Substitutions in a Minibinder for Bacterial Ribonuclease P Protein

The target is the protein component of bacterial ribonuclease P.

Target sequence: MKKAYRVKSDKDFQAIFTEGRSVANRKFVVYSLEKDQSHYRVGLSVGKRLGNAVVRNAIKRKLRHVLMELGPYLGTQDFVVIARKGVEELDYSTMKKNLVHVLKLAKLYQEGSIREKEI

Starting binder sequence: QNYSYAGAFDHSRAFRFLYRELLREAERARRAGGKKSAKELYREVRDKFVDAIDDYLDDPELMRKLEEAANQ

This is the structural model for those sequences.
Amino acid sequence: MKKAYRVKSDKDFQAIFTEGRSVANRKFVVYSLEKDQSHYRVGLSVGKRLGNAVVRNAIKRKLRHVLMELGPYLGTQDFVVIARKGVEELDYSTMKKNLVHVLKLAKLYQEGSIREKEI
Amino acid sequence: QNYSYAGAFDHSRAFRFLYRELLREAERARRAGGKKSAKELYREVRDKFVDAIDDYLDDPELMRKLEEAANQ
């Protein structure tokens, strides 16, 4: 995932958590903040309860792949995806289904591709 | 009013309060003689926050107490 599409600075995470809105389903919490920007930025948080560093990095890598596939359907918000207990057990397909569900609940996901309209 | 969707409760106000309280506590400890860099402090606050969220989402009484505190 390109660096420009990541929430990386502590200041940006802090703004999201102090000013943003949160929505949750059984597998994810999504924290989001409206921004005046041309594309989304996403941060990932995988708590230490979900496993050791190897396990947590594997979860993050899978999430990044899912989010890259979903990119054409996302708006221009900053958001953080927080993995809840049980995410470590999900295959790609099930993770994607749960992530689409929570992103729709958070109003970050559009059924039509934004980028497809440019073609 | 709180934002709410079917199948997911809107706890935004309570969780903003929780994050701010964790941050305030960490900043207080740093001023009181803590040696942690600002970067280490924010990382630890974020880790504590992320780990705590499931406890609140899985325990309605704990969540209610947080909501009450946030409304004070």

All structures and binding changes described here come from computational prediction, and none was measured experimentally.

1. The mutant p.Tyr19Arg/p.Leu57Asn is predicted to bind much worse than the starting design, which remains the baseline. Binder Tyr19, in helix 1, normally rests against target Gln14, Phe17 and Thr18, while Leu57, in helix 2, meets target Ala24 and Arg84. Replacing both with more polar residues probably sacrifices nonpolar packing, but the mutant cannot be placed reliably enough to describe its contacts.

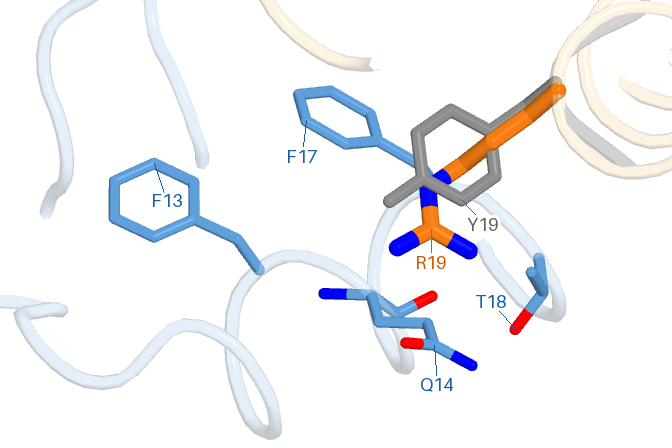
Binder p.Tyr19Arg, overlaid on the earlier pose near target Gln14, Phe17 and Thr18, with the old side chain gray, the new one orange and target residues blue. Here and below, any dashes link polar atoms that lie close in one sampled model; a bond that most other predictions lack is treated as absent in the text.

2. With p.Leu23Lys/p.Tyr42Leu, predicted binding is essentially unchanged, and the baseline stays. In helix 1, Lys23 hydrogen-bonds to target Gln14, which leucine only grazed. In helix 2, Leu42 keeps tyrosine's contact with target Asp10 but exchanges Gln14 for Lys11. A gain and a loss may be cancelling.

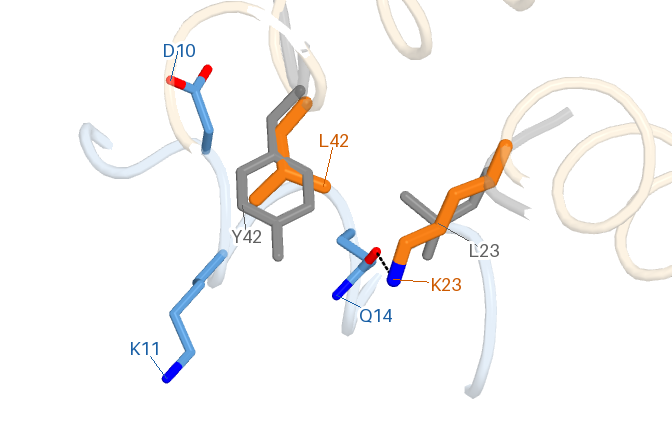
Binder p.Tyr42Leu and p.Leu23Lys with target Asp10, Lys11 and Gln14.

3. The pair p.Ser12Thr/p.Asp54Glu is predicted to be neutral and is not kept. Thr12, in helix 1, preserves serine's contacts with target Arg21 and Ser22, adding a hydrogen bond from its own backbone to Ser22. Glu54, in helix 2, retains the salt bridge to target Arg84 and the hydrogen bond to the Lys85 backbone. Both conservative substitutions appear to be tolerated.

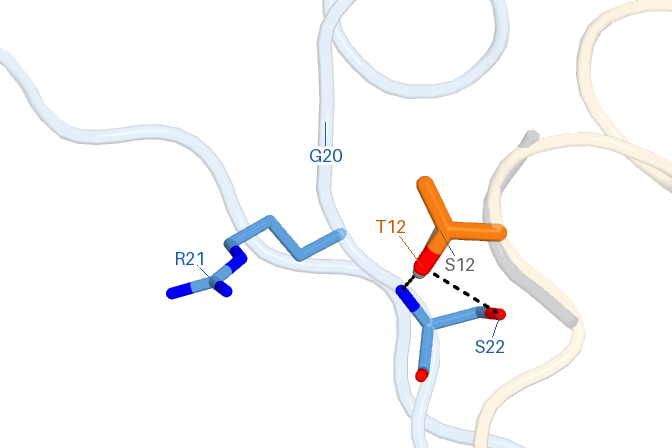
Binder p.Ser12Thr with target Gly20, Arg21 and Ser22.

4. For p.Arg20Phe/p.Asp47Tyr, the modelled interaction stays about as strong, so the baseline is retained. Phe20, in helix 1, still touches target Thr18 but cannot make arginine's hydrogen bond to its backbone. Tyr47, in helix 2, replaces a salt bridge to target Lys48 with packing. Either these polar contacts contribute little or the new packing compensates.

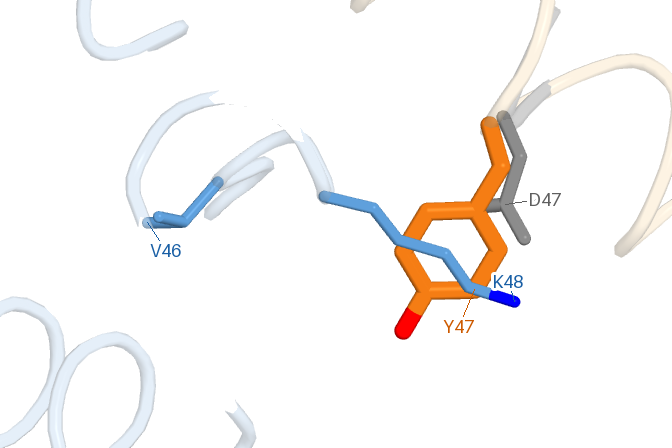
Binder p.Asp47Tyr with target Val46 and Lys48.

5. The combination p.Phe15Tyr/p.Leu57Ala is predicted to be strongly deleterious and is discarded. Binder Phe15, in helix 1, lies against target Tyr31, whereas Tyr15 only skims it and Ser22. Ala57 loses target Ala24 and scarcely reaches Arg84. An added hydroxyl at one nonpolar site and a truncation at another both loosen packing, so either could be responsible.

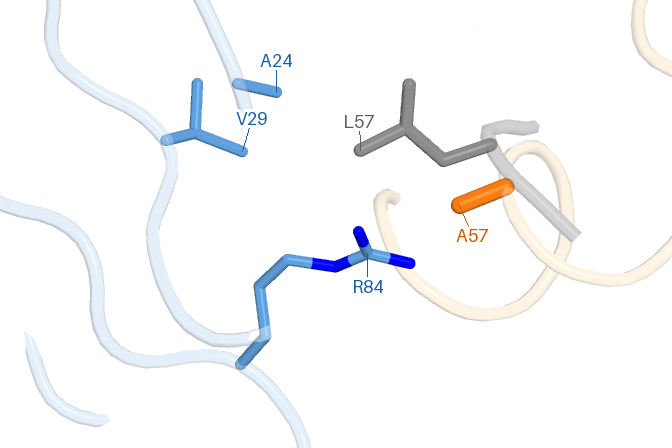
Binder p.Leu57Ala with target Ala24, Val29 and Arg84.

6. Predicted binding is improved by p.Leu23Lys/p.Ala38Asp, and this mutant becomes the baseline. Lys23 again hydrogen-bonds to target Gln14. Asp38, in helix 2, comes marginally into contact with target Asp10, which offers no obvious advantage. The lysine's bond is the more visible explanation, although its effect is not isolated. The gain comes despite the loss of binder Asp47's salt bridge to target Lys48.

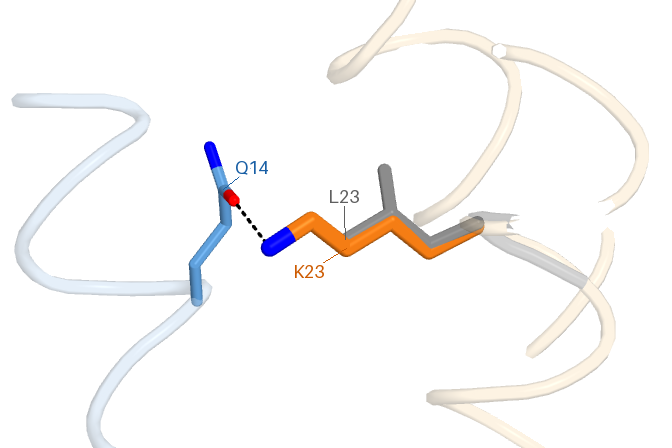
Binder p.Leu23Lys with target Gln14.

7. The modelled interaction gets weaker with p.Gly7Asp/p.Tyr42Arg, and neither substitution is kept. Binder position 7, in the N-terminal loop, has no lasting target contact in either form. Arg42 meets target Asp10 and Gln14, as tyrosine did, but also brings its positive charge near Lys11. Binder Lys23 loses its bond to target Gln14, and a new salt bridge from binder Arg43 to target Asp10 apparently fails to compensate.

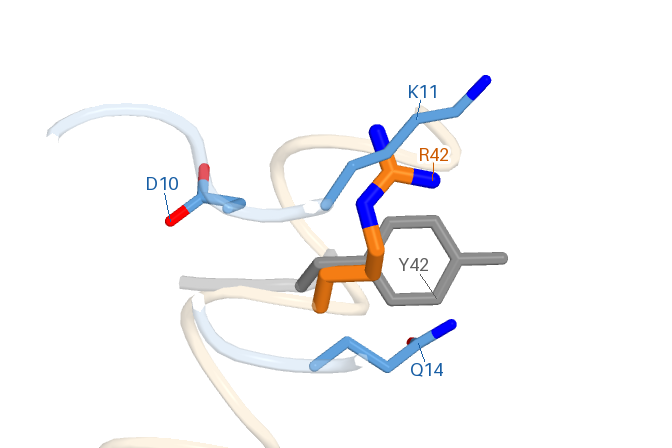
Binder p.Tyr42Arg with target Asp10, Lys11 and Gln14.

8. The mutant p.Ala8Pro/p.Arg16Thr is predicted to bind better and is carried forward as the baseline. In helix 1, Arg16 reached toward target Glu19 and the Gly20 backbone. The shorter Thr16 still touches target Thr18, but its hydroxyl bonds to the Phe17 backbone and the Tyr31 side chain, suggesting a closer polar fit. Pro8 gives up alanine's faint contact with target Val23, though it may stiffen the binder's loop.

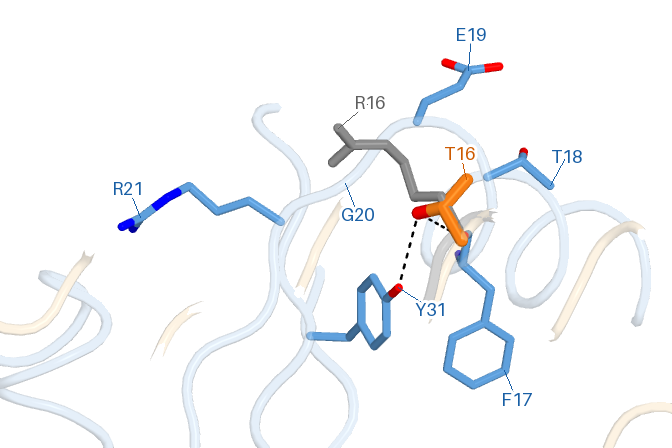
Binder p.Arg16Thr with target Phe17, Thr18, Gly20 and Tyr31.

9. With p.Thr16Arg/p.Tyr42Leu, predicted binding is greatly reduced, and the baseline stands. The restored Arg16 bonds to the backbone of target Thr18 and Gly20, abandoning threonine's bonds to Phe17 and Tyr31. Leu42 again trades target Gln14 for Lys11. Pro8 is still present, so the result hints that Thr16 matters, but Leu42 may share the cost.

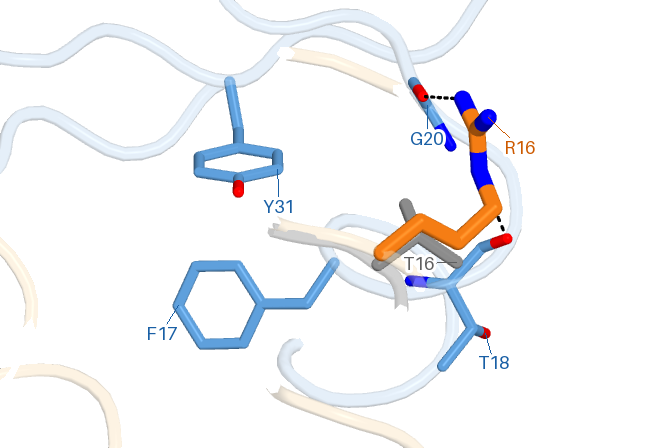
Binder p.Thr16Arg with target Phe17, Thr18, Gly20 and Tyr31.

10. The substitutions p.Lys39Asp/p.Arg46His, both in helix 2, are together predicted to be neutral and are not adopted. Asp39 places a negative charge near target Asp10. His46 loses arginine's salt bridge to that residue and its contact with target Phe13, but keeps Phe17 and hydrogen-bonds to Ser45. Binder Arg43 now pairs with target Asp10, which may offset the losses.

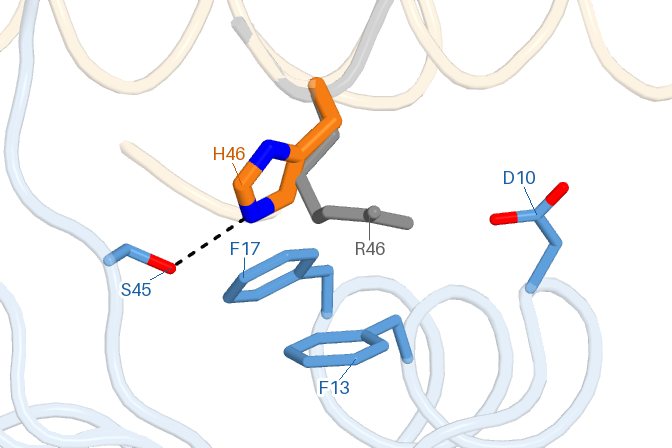
Binder p.Arg46His with target Asp10, Phe13, Phe17 and Ser45.

11. The modelled interaction becomes much weaker with p.Ser12Glu/p.Thr16Ala, leaving the baseline in place. Glu12 still meets target Arg21 and the Ser22 backbone, but its own backbone no longer bonds to Ser22. Ala16 touches target Thr18 yet loses the bonds to Phe17 and Tyr31. The missing hydroxyl at binder position 16 is a plausible cause, though the larger, charged Glu12 may also fit poorly.

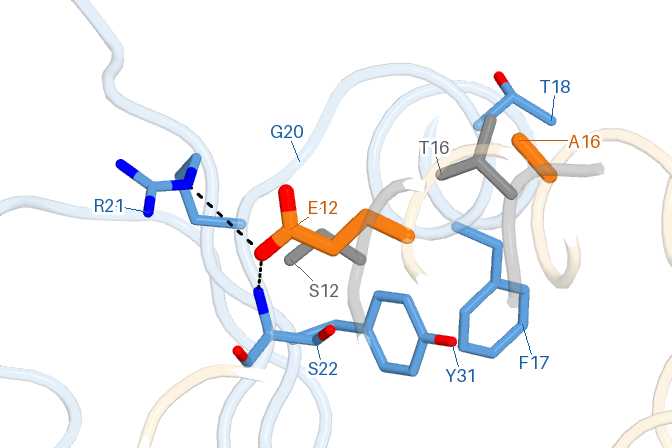
Binder p.Ser12Glu and p.Thr16Ala with target Phe17, Thr18, Arg21, Ser22 and Tyr31.

12. The mutant p.Ile53Met/p.Leu57Trp is predicted to bind far worse and is set aside. In helix 2, Ile53 only brushed target Val29 and Ile82, whereas Met53 presses against Tyr31 and Ile82. Trp57 adds target Val29 to leucine's partners, Ala24 and Arg84. These extra contacts do not explain the decline. The bulkier side chains may crowd the target's strands.

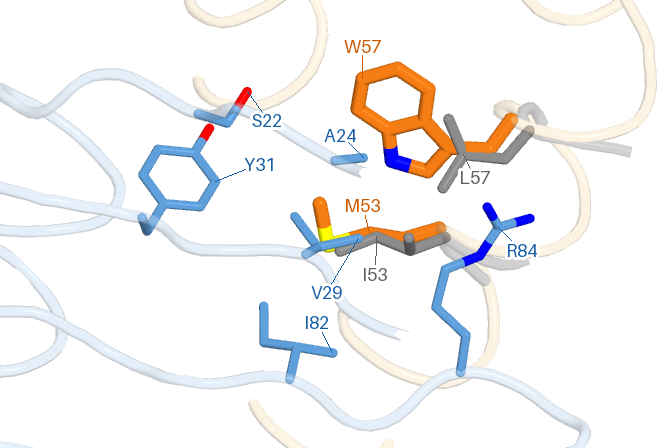
Binder p.Leu57Trp and p.Ile53Met with target Ala24, Val29, Tyr31, Ile82 and Arg84.

13. The pair p.Tyr42Leu/p.Lys65Glu is predicted to be deleterious, so the baseline is unchanged. This time Leu42 retains both target Asp10 and Gln14 while adding Lys11, and binder position 65, in helix 3, remains off the interface. The contacts reveal no clear loss. A preference for tyrosine's broad ring would fit the other mutants at position 42, but the charge reversal could also contribute.

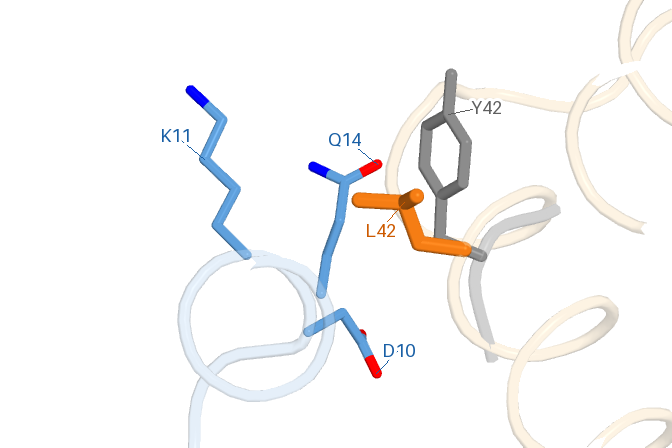
Binder p.Tyr42Leu with target Asp10, Lys11 and Gln14.

14. Predicted binding is sharply reduced by p.Tyr19Met/p.Asp58Glu, and the mutant is dropped. Met19 touches the same target residues as tyrosine, and Glu58, in helix 2, keeps the salt bridge to target Arg84. However, binder Thr16 loses its hydrogen bonds to target Tyr31, and binder Arg20 its bond to the Thr18 backbone. The rigid tyrosine ring may help seat helix 1 so that its neighbours can bond.

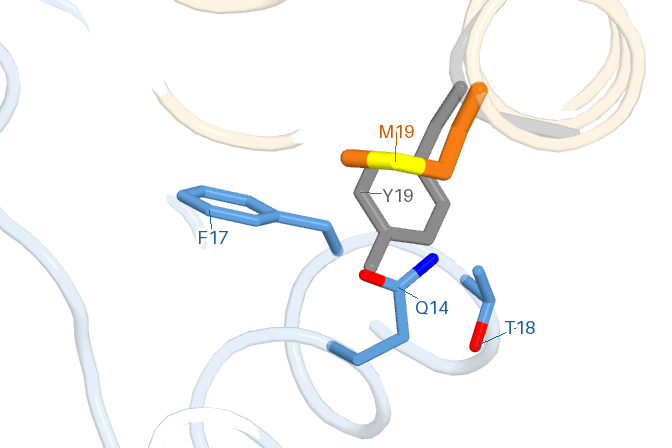
Binder p.Tyr19Met with target Gln14, Phe17 and Thr18.

15. The mutant p.Phe9Ile/p.Tyr19His is predicted to bind much worse, and the baseline holds. Binder Phe9, in the N-terminal loop, forms a main-chain hydrogen bond with target Ala24, which Ile9 lacks. The smaller ring of His19 reaches target Gln14 and Phe17 but not Thr18. Side-chain bonds from binder Thr16 to target Tyr31 and from binder Arg20 to target Thr18 disappear, again suggesting a poorly seated helix.

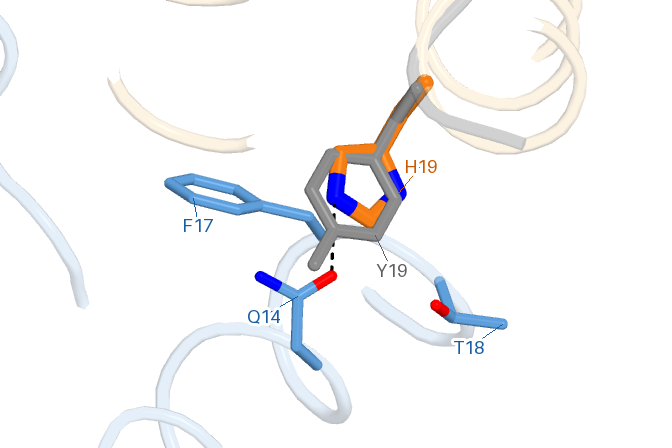
Binder p.Tyr19His with target Gln14, Phe17 and Thr18.

16. With p.Ser12Thr/p.Thr16Arg, the modelled interaction gets weaker, and the mutant is not retained. Thr12 keeps most of serine's contacts, though its own backbone no longer bonds to target Ser22. Arg16 reaches target Glu19 and Gly20 at the expense of threonine's side-chain bonds to Phe17 and Tyr31. Because Thr12 was tolerated in mutant 3, the arginine is the likelier cause.

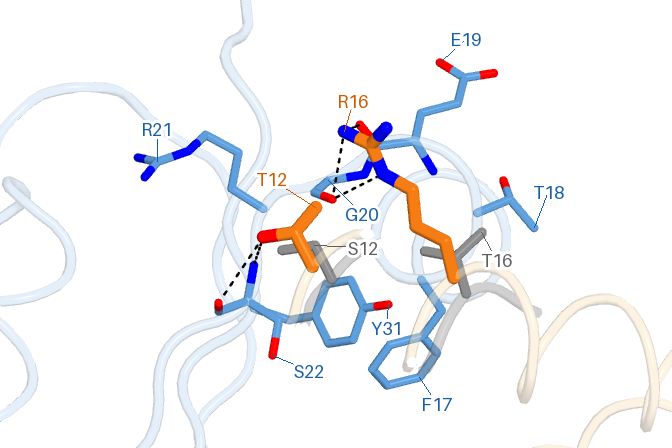
Binder p.Thr16Arg and p.Ser12Thr with target Phe17, Glu19, Gly20, Ser22 and Tyr31.

17. The combination p.Ser12Thr/p.Phe15Leu is predicted to be beneficial and becomes the new baseline. Thr12 keeps serine's contacts and adds a hydrogen bond to the side chain of target Ser22. Leu15 lies against target Tyr31, as phenylalanine did, and binder Ile53 settles against target Ile82. The smaller leucine may allow a closer fit, although the two substitutions' contributions cannot be separated.

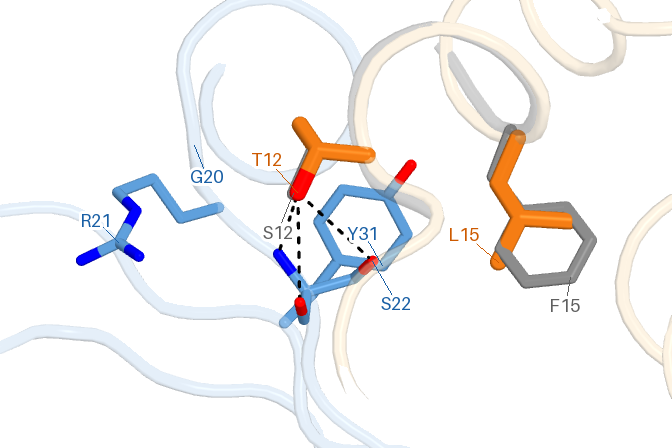
Binder p.Ser12Thr and p.Phe15Leu with target Arg21, Ser22 and Tyr31.

18. Predicted binding is reduced with p.Phe49Leu/p.Asp51Pro, and both helix 2 substitutions are rejected. Leu49 preserves phenylalanine's contacts with target Phe17 and Tyr31. Pro51 touches target Arg49 but, lacking both a carboxylate and a backbone NH, loses aspartate's hydrogen bonds to Lys48 and Arg49. It may also distort the helix. Binder Thr16 loses its bonds to target Tyr31 as well.

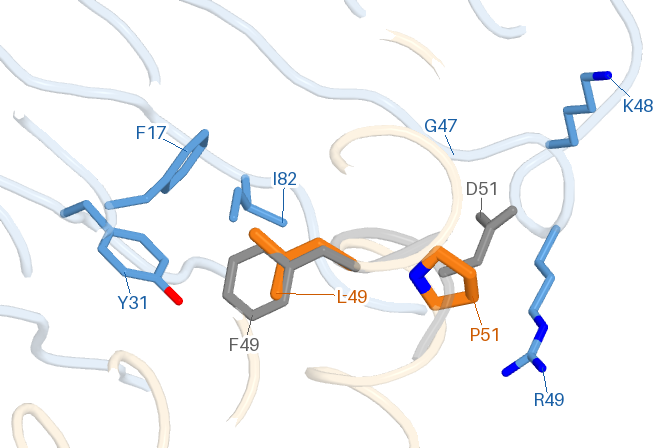
Binder p.Phe49Leu and p.Asp51Pro with target Phe17, Tyr31, Lys48 and Arg49.

The best design is mutant 17, which carries p.Ala8Pro/p.Ser12Thr/p.Phe15Leu/p.Arg16Thr/p.Leu23Lys/p.Ala38Asp. It is predicted to bind far better than the starting design, and its interface is modelled with confidence.

Final binder sequence: QNYSYAGPFDHTRALTFLYRELKREAERARRAGGKKSDKELYREVRDKFVDAIDDYLDDPELMRKLEEAANQ

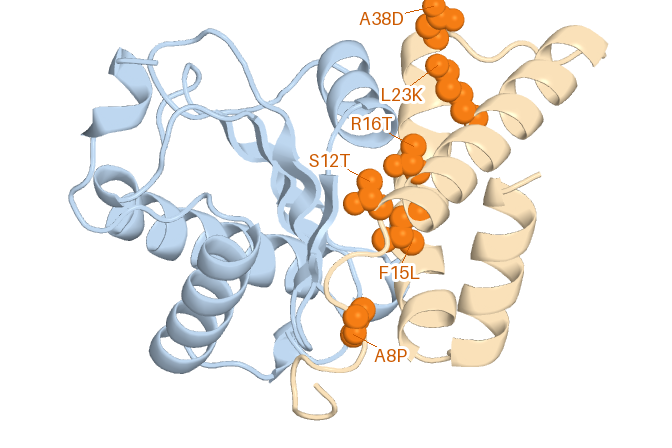
The final complex, with the target pale blue, the binder pale orange and side chains that differ from the start as orange spheres.

Along binder helix 1, the predictions favor small hydroxyl-bearing side chains at positions 12 and 16, with threonine bonding to target Ser22 from the first and to Phe17 and Tyr31 from the second. They also favor leucine at 15 against target Tyr31, tyrosine at 19 over target Gln14, Phe17 and Thr18, and lysine at 23 to reach target Gln14. Just before this helix, binder Phe9 pairs its backbone with target Ala24.

Along helix 2, the favored design keeps Tyr42 beside target Asp10 and Gln14. Binder Phe49, Val50 and Ile53 cover the nonpolar patch of target Phe17, Tyr31 and Ile82, and Leu57 rests against target Arg84. Acidic binder residues at 51, 54, 55 and 58 complement the target's basic edge at Lys48, Arg49, Arg84 and Lys85. Binder positions 20, 46 and 47 appear more permissive.

The predictions argue against arginine or alanine at binder position 16, the tested replacements for Tyr19 and Tyr42, a much smaller, larger or polar residue at 57, and proline at 51. Since every mutant carries a pair of substitutions, these preferences are inferences. Overall, the predictions favor well-fitted side chains that preserve their neighbours' hydrogen bonds over those that simply touch more of the target.